Designing a minibinder against a YbaK/EbsC family protein

The target is a YbaK/EbsC family protein from the TACK group, or possibly one domain of it: MSREELESYLLNRNVKARILTFEKHTMTVEDAERQLGISRERIIKSLLFIDEDGTPVLGIVTGDKRISDKKLRKACGARKLKLAPPTIVKSLTGYDVGALPPVGHKRSIRTFIDPKVMTFEKVYGGGGEVNALLEIDPKDIKRLSEAEVVDISKE

The starting binder has 66 residues: NKKLKKKIEEFFEELEEILEEFFEKLPELIDEIDGDDDEDDNEMDFAQLIYDLMIKIMVLKKEFKN

Modelled complex:
Amino acid sequence: MSREELESYLLNRNVKARILTFEKHTMTVEDAERQLGISRERIIKSLLFIDEDGTPVLGIVTGDKRISDKKLRKACGARKLKLAPPTIVKSLTGYDVGALPPVGHKRSIRTFIDPKVMTFEKVYGGGGEVNALLEIDPKDIKRLSEAEVVDISKE
Amino acid sequence: NKKLKKKIEEFFEELEEILEEFFEKLPELIDEIDGDDDEDDNEMDFAQLIYDLMIKIMVLKKEFKN
Repeated sequence: MSREELESYLLNRNVKARILTFEKHTMTVEDAERQLGISRERIIKSLLFIDEDGTPVLGIVTGDKRISDKKLRKACGARKLKLAPPTIVKSLTGYDVGALPPVGHKRSIRTFIDPKVMTFEKVYGGGGEVNALLEIDPKDIKRLSEAEVVDISKE
Repeated sequence: NKKLKKKIEEFFEELEEILEEFFEKLPELIDEIDGDDDEDDNEMDFAQLIYDLMIKIMVLKKEFKN
């Protein structure tokens, strides 16, 4: 999966979104905050988890928050969750860790969005490449991924 | 070989920044563990901190190869 494939996905779905490219890497919240000059609250993290059956679960939170294990397990009905290793992220989504967009994965992944993400008109996430960010309306993330909006964050 | 020397110096400058940030965050996490509301959440918090460090090192490694 690549930036071009993400662009094609968005264009085919007629989504008002932009992929921003940079000279430097934007794989971390700190890098994205620096490059964009905006609050980390508008920068989202897409974190992939694996449940006890090997089923992937995607959690989306703002850059100022962490994912709560207890809340996410309750939301998805899992008894146990682990963060997916980088090789598993690549294999399941088609993207590298740090470049993982909230949508446009090579397979459908059950997705949960923290309510704070929905409070912004635009957010910035992984753009499919290490030097790219996706600017998108969080309502489009919810629609495209058929995500559930539920409290999954802490701090 | 001026090019390699400059790349190595930049690598270590960035690595120092990454490690400083990690060591600033680690005591805060340990203090939260002492508050100890939920072991599974604490383990996930540590996993997320390590995951962030790992991504930053992967980025740095890719920059050096370029």

Binder helix 2 makes most of the contacts. Its acidic beginning meets the target's R66 to K70 stretch, R73 and K154. Its middle covers hydrophobic target residues, including L47, L83 and V97, and its far end reaches target H25 and M27. Binder helix 1 adds charged contacts with target E30 and R66.

Every structure, gain and loss described here is a computational estimate, not a measurement. Mutations are always in the binder, and each mutant is compared with the baseline, the best design up to that point.

The first mutant, D38N/A47G, is expected to weaken the complex. In the baseline, binder D38 sits in a loop and grazes target K70, while binder A47 grazes target L83. The mutant cannot be placed reliably on the target, so its contacts are unknown. Lost negative charge could matter, as could a flexible glycine within helix 2.

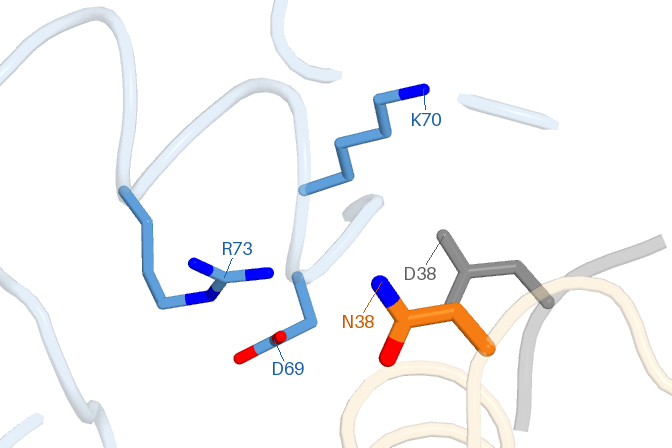
D38N near target D69, K70 and R73, with the old side chain gray, the new one orange and target residues blue. Each close-up shows one of several predicted models, with close polar atoms joined by dashes; the text follows the consensus of the predictions, so the two can differ.

For E21M/D41M, the verdict is worse predicted binding. Binder E21 lies near the like charge of target E30, so removing it looks harmless. Binder D41, however, hydrogen bonds to target S68 and the backbone of target D69 and K70, a job methionine does poorly. That is a plausible cause, though there is no dependable model of the new complex.

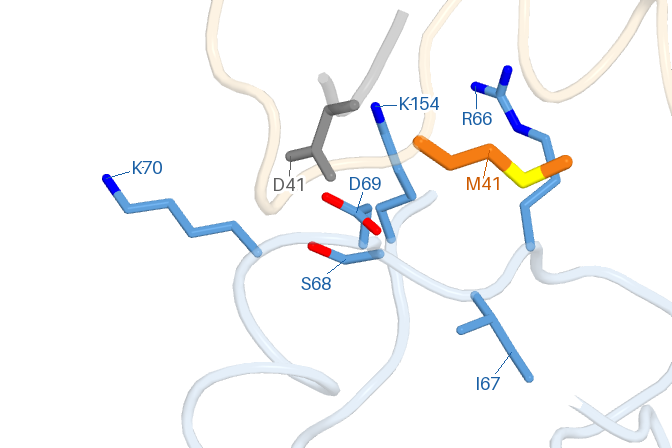
D41M laid onto the baseline pose, beside target R66 to K70 and K154.

Once E21D/E32D/K56A is introduced, the predicted interaction weakens. Binder E32 forms a salt bridge with target R66, and binder K56 forms one with target E30 while resting against target T28. Aspartate shortens the reach of the first, and alanine cannot make the second. The mutant's position is uncertain, and we cannot separate the three effects.

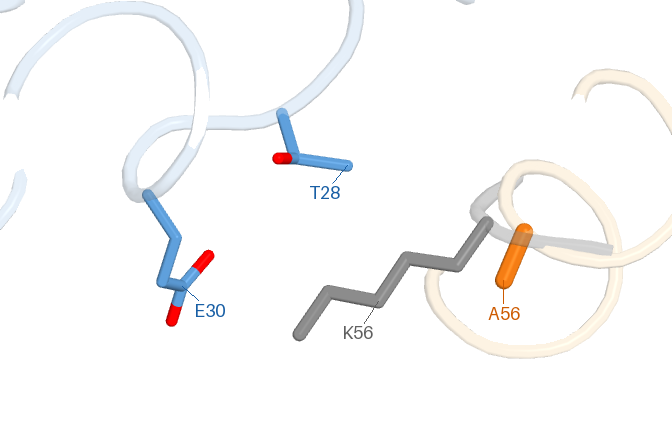
K56A with target T28 and E30.

With K25V/M54A, the direction of predicted binding is downward. Valine gives up the charge that pairs binder K25 with target E30, and alanine removes most of the side chain that binder M54 lays against target P86. Either loss could contribute, but no trustworthy pose emerges to check.

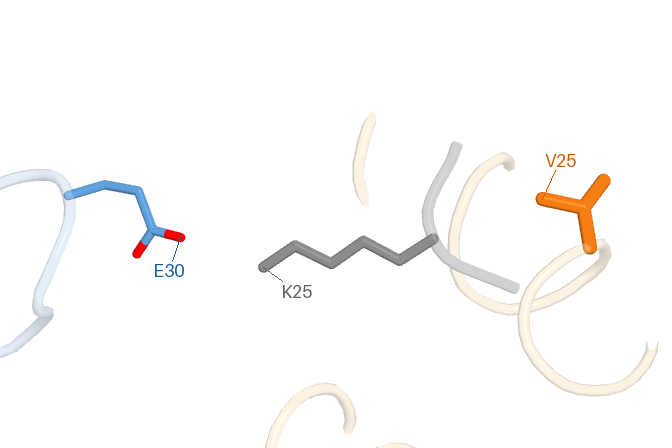
K25V overlaid on the baseline pose, near target E30.

E21R/Q48A/I55S is expected to weaken the complex greatly. Arginine might complement target E30, but the other mutations strip the middle of helix 2. Binder Q48 hydrogen bonds to the backbone of target I67, and binder I55 covers target M27 and V97. Losing both a polar anchor and hydrophobic cover probably outweighs any charge benefit, although the new contacts are unresolved.

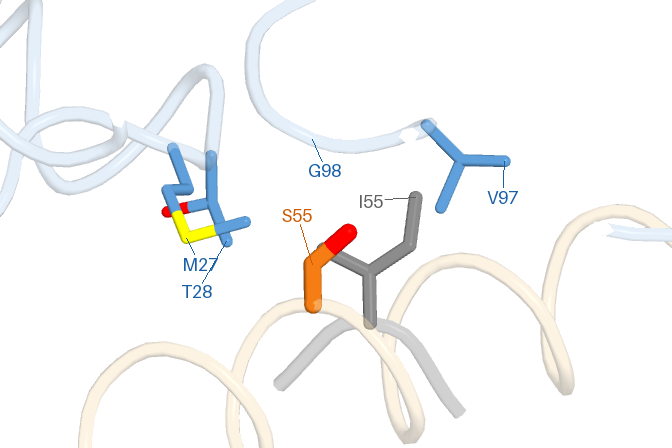
I55S with target M27, T28, V97 and G98.

For P27Q/I55L, the verdict is improved predicted binding, and this mutant replaces the starting design as the baseline. Binder position 27 has no steady target contact before or after, but removing proline may stabilize helix 1. Binder L55 keeps the contact with target V97 and drops target M27. Elsewhere, binder D40 and D41 gain salt bridges to target K80 and K154 respectively, and binder M44 trades target L83 for K82. Neither mutation can take the credit alone.

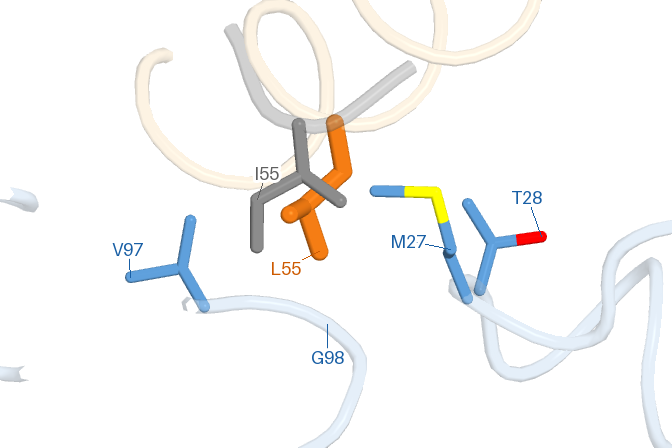
I55L with target M27, T28, V97 and G98.

Once D45Y/M58R is introduced, the modelled interaction weakens sharply. Binder D45 forms salt bridges with target R66 and K154, whereas tyrosine merely leans on that arginine. Binder R58 keeps methionine's contact with target M27 but exchanges target V97 for P86, bringing charge to a nonpolar surface. Binder D38 and D40 also lose salt bridges, and new contacts from binder F23 to target L83 through P85 evidently do not compensate.

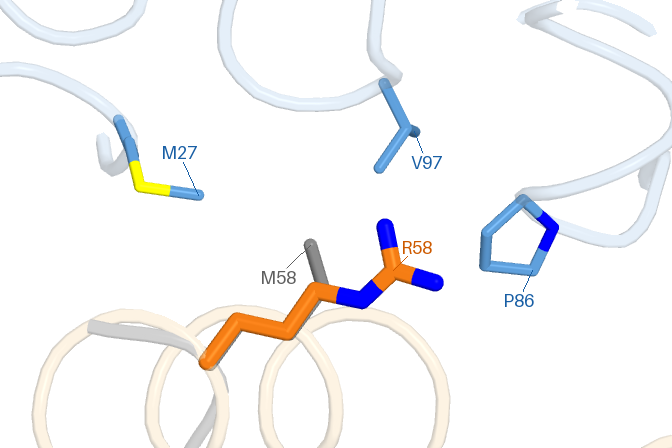
M58R with target M27, P86 and V97.

L29F/D45E moves predicted binding downward. Binder L29 only brushes target R66, and phenylalanine finds no steady partner. Binder E45 still touches target R66 and K154, but without aspartate's salt bridges, and binder D38, D40 and D41 lose theirs too. This suggests that side-chain length matters as well as charge at position 45.

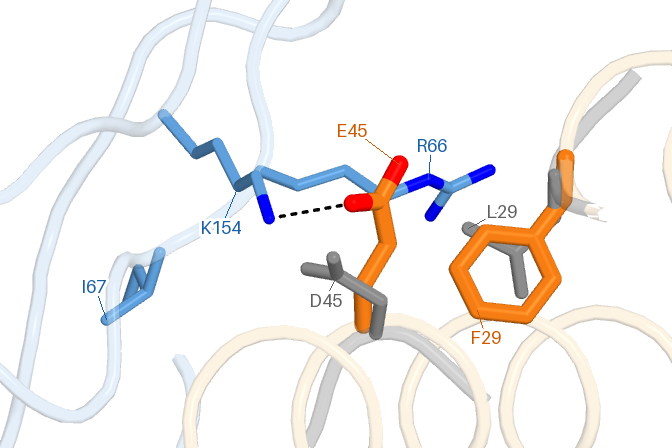
D45E and L29F with target R66, I67 and K154.

D41E/Y51S/K62Y is expected to weaken the complex. Binder E41 keeps the backbone hydrogen bonds and adds one to target S68, while binder Y62 touches target M27 as well as H25. Serine, however, only skims target L83, where binder Y51 covers target L47, L83 and V97. Losing that broad aromatic contact is the likeliest cost, and it could mask benefits from the other two mutations.

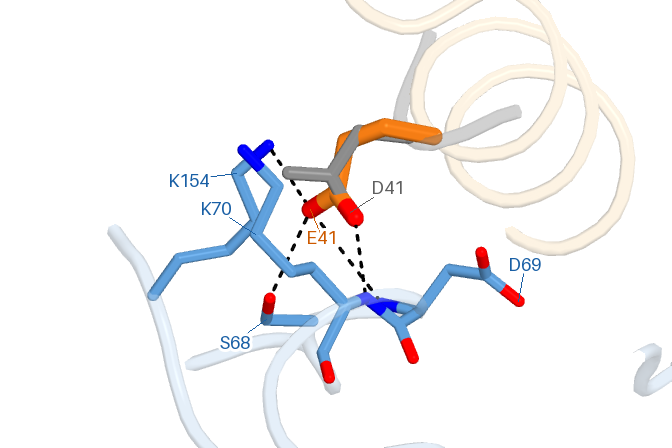
D41E with target S68, D69, K70 and K154.

The verdict on K56R/M58F/K62Q is worse predicted binding. Binder R56 stays positive, yet loses the salt bridge to target E30 and hardly reaches target T28. Binder F58 retains target M27 but loses V97, perhaps because a rigid ring adapts less readily than methionine. Binder Q62 touches target H25 as lysine does.

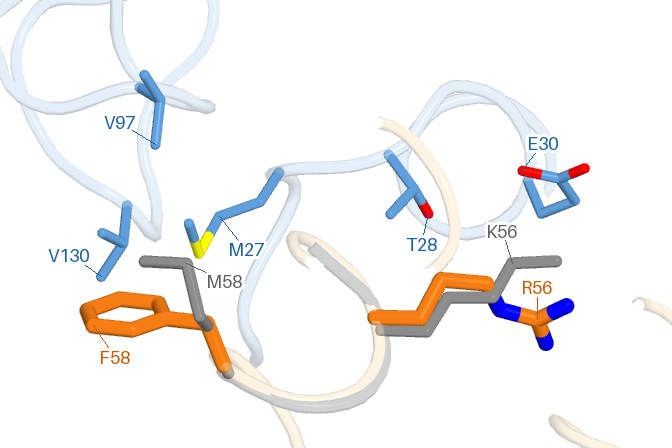
M58F and K56R with target M27, T28, E30, V97 and V130.

Once L55V/V59H is introduced, the computed interaction becomes far weaker. Binder V55 touches target M27 as well as V97, and binder H59 keeps valine's contacts with target H25 and M27 while adding a hydrogen bond to the former. These local contacts do not explain the drop. Farther away, binder D38 and D41 lose salt bridges and binder D40 switches partners, which may mean that the helix sits differently.

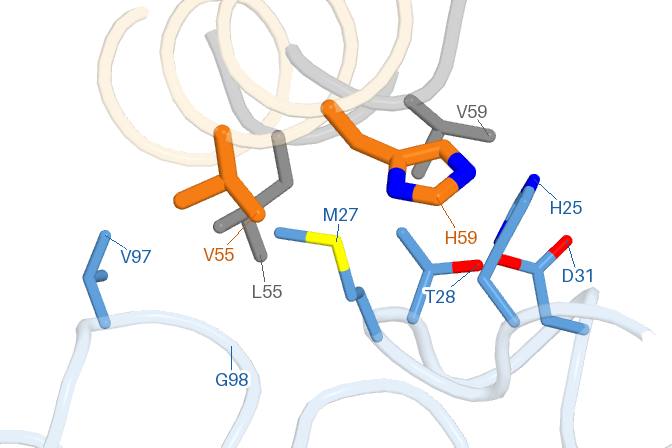
V59H and L55V with target H25, M27, T28, D31, V97 and G98.

For D45E/Q48K/Y51R, the direction of predicted binding is steeply downward, and no reliable pose is found. Three interactions are at stake: the salt bridges to target R66 and K154, the hydrogen bond to target I67, and the aromatic cover over target L47, L83 and V97. Two new positive charges probably suit this partly basic, partly hydrophobic surface poorly.

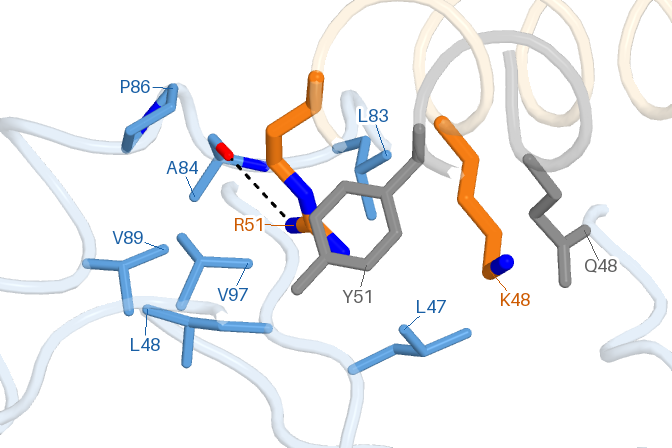
Y51R and Q48K with target residues including L47, L83, P86 and V97.

E9K/L55I is expected to weaken the complex. Binder position 9 has no steady target contact with either side chain. The restored isoleucine touches target M27 and G98 in addition to V97, while binder M58 loses target M27 and binder D40 loses target K80. The result hints that leucine is preferable despite having fewer partners, but the accompanying charge reversal prevents a clean test.

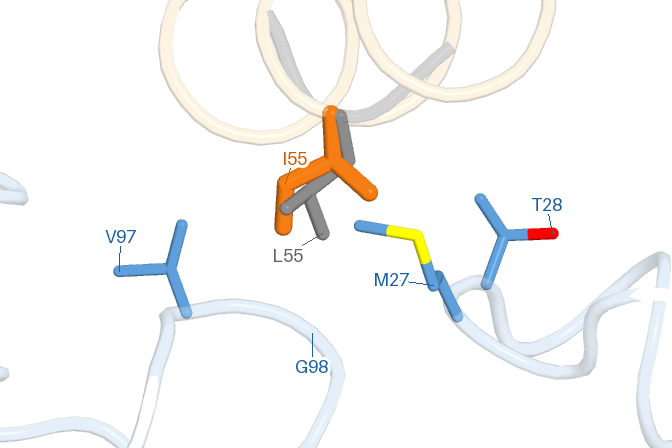
L55I with target M27, T28, V97 and G98.

For D38G/Q48R, the verdict is much worse predicted binding. Glycine cannot make the salt bridge that binder D38 now forms with target R73. Arginine replaces the glutamine bonded to the backbone of target I67, and would put positive charge near target R66. Repulsion is a reasonable inference, though the mutant has no well-defined placement.

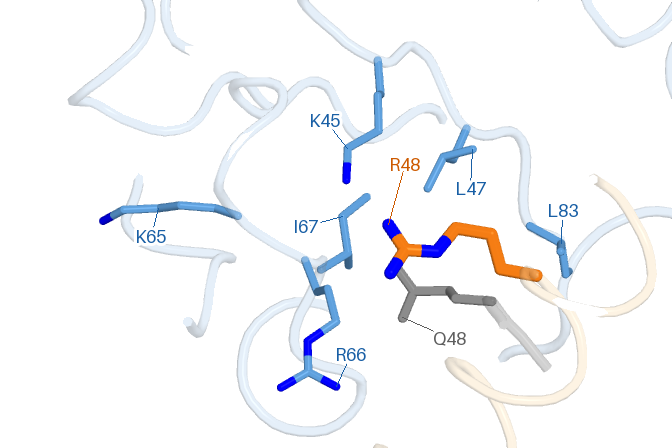
Q48R with target K45, L47, K65, R66, I67 and L83.

Once K56S/E63R is introduced, the predicted interaction weakens greatly. Binder S56 loses the salt bridge to target E30, while binder R63 makes fuller contact with target H25 than glutamate does. Binder E20 and F23 gain contacts in the target's L83 to T87 stretch as binder D38 and D40 lose salt bridges. The binder may be tilting into a less favorable arrangement.

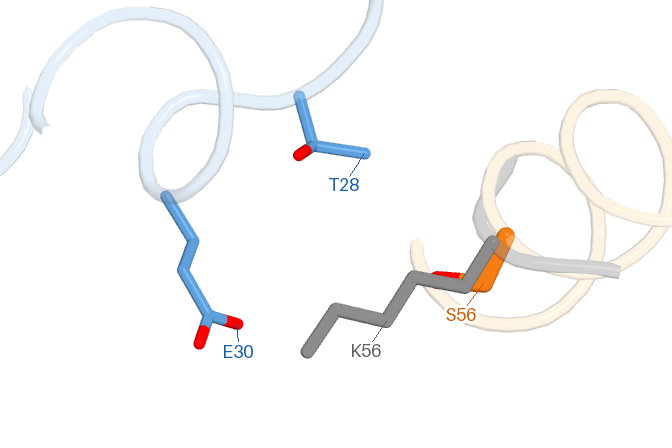
K56S with target T28 and E30.

D40E/D41E/E43K moves predicted binding upward, and all three mutations enter the baseline. Binder E40 gives up the salt bridge to target K80 but eases a like-charge approach to target D69. Binder E41 fits against target S68 and D69 and adds a hydrogen bond to the serine, keeping its backbone bonds and its salt bridge to target K154. Binder position 43 has no steady target contact, though lysine may relieve repulsion within this acidic stretch of helix. The closer fit of E41 is an attractive explanation, but it is not isolated, and it also appears in the weaker mutant containing Y51S.

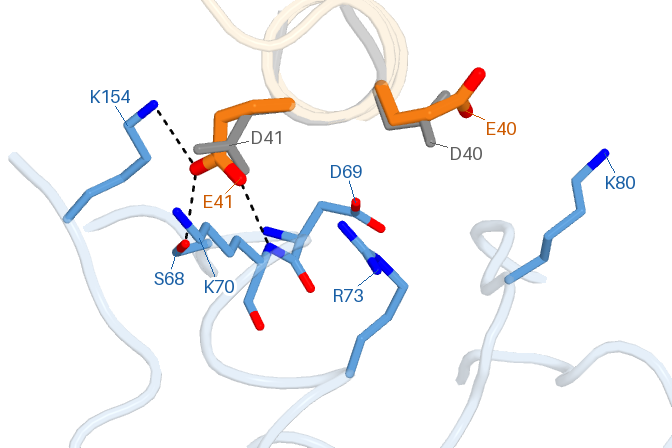
D41E and D40E with target S68, D69, K70, R73, K80 and K154.

V59A/K62Y is expected to strengthen the complex, and both mutations are kept. Binder A59 maintains contact with target H25 and M27 using less bulk. Binder Y62 lies against target H25 and V130, where lysine touches target H25 and M27, and binder E63 gains a hydrogen bond to that histidine. The small residue may let the helix end settle while the ring extends the interface, though their contributions cannot be separated.

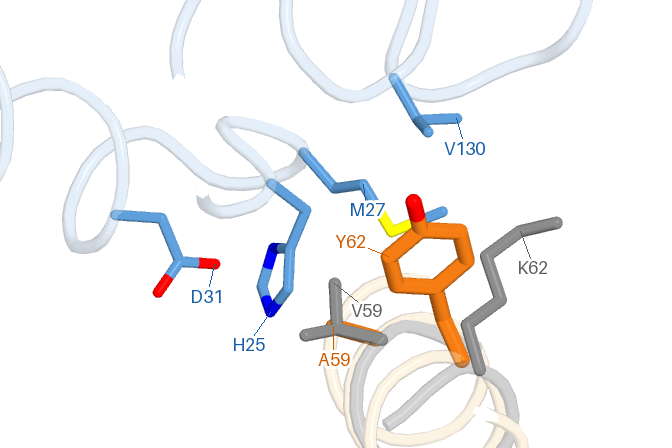
V59A and K62Y with target H25, M27, D31 and V130.

The best design overall carries P27Q/D40E/D41E/E43K/I55L/V59A/K62Y. It is predicted to bind far better than the starting design, with a confidently modelled interface. Its sequence is: NKKLKKKIEEFFEELEEILEEFFEKLQELIDEIDGDDDEEENKMDFAQLIYDLMLKIMALKYEFKN

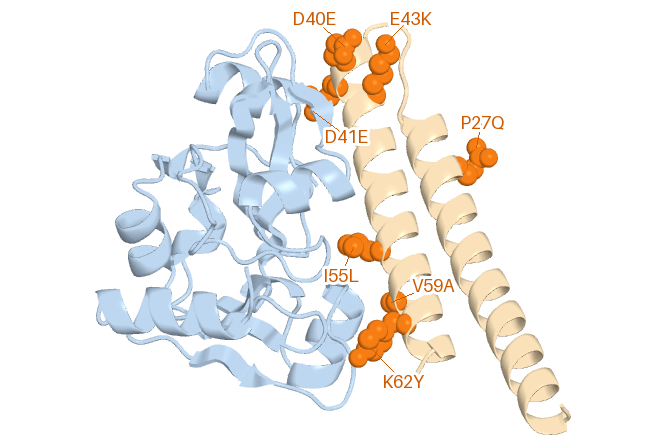
The whole final complex, with the target pale blue, the binder pale orange and side chains that differ from the start as orange spheres.

What does this target want from a binder? The predictions favor a helix with polar anchors at one end and a hydrophobic face along the rest. At the polar end, they favor an acid at binder position 41 to hydrogen bond with target S68 through K70, aspartate at 45 to pair with target R66 and K154, and neutral glutamine at 48 for the backbone of target I67. Binder E32 and D38 add salt bridges to target R66 and R73.

Along the hydrophobic face, the favored design sets binder M44 against target F49 and L81, the ring of binder Y51 over target L47, L83 and V97, binder M54 on target P86, and binder L55 and M58 on target V97. Around target H25, it combines a small residue at binder position 59, tyrosine at 62 and a hydrogen-bonding glutamate at 63.

The predictions disfavor positive charge at binder positions 48, 51 and 58, smaller side chains at 51, 54 and 55, and replacement of binder D45 or K56, even by a residue of the same charge. Because every mutant combines mutations, these preferences are inferred from combinations and remain tentative for any single position.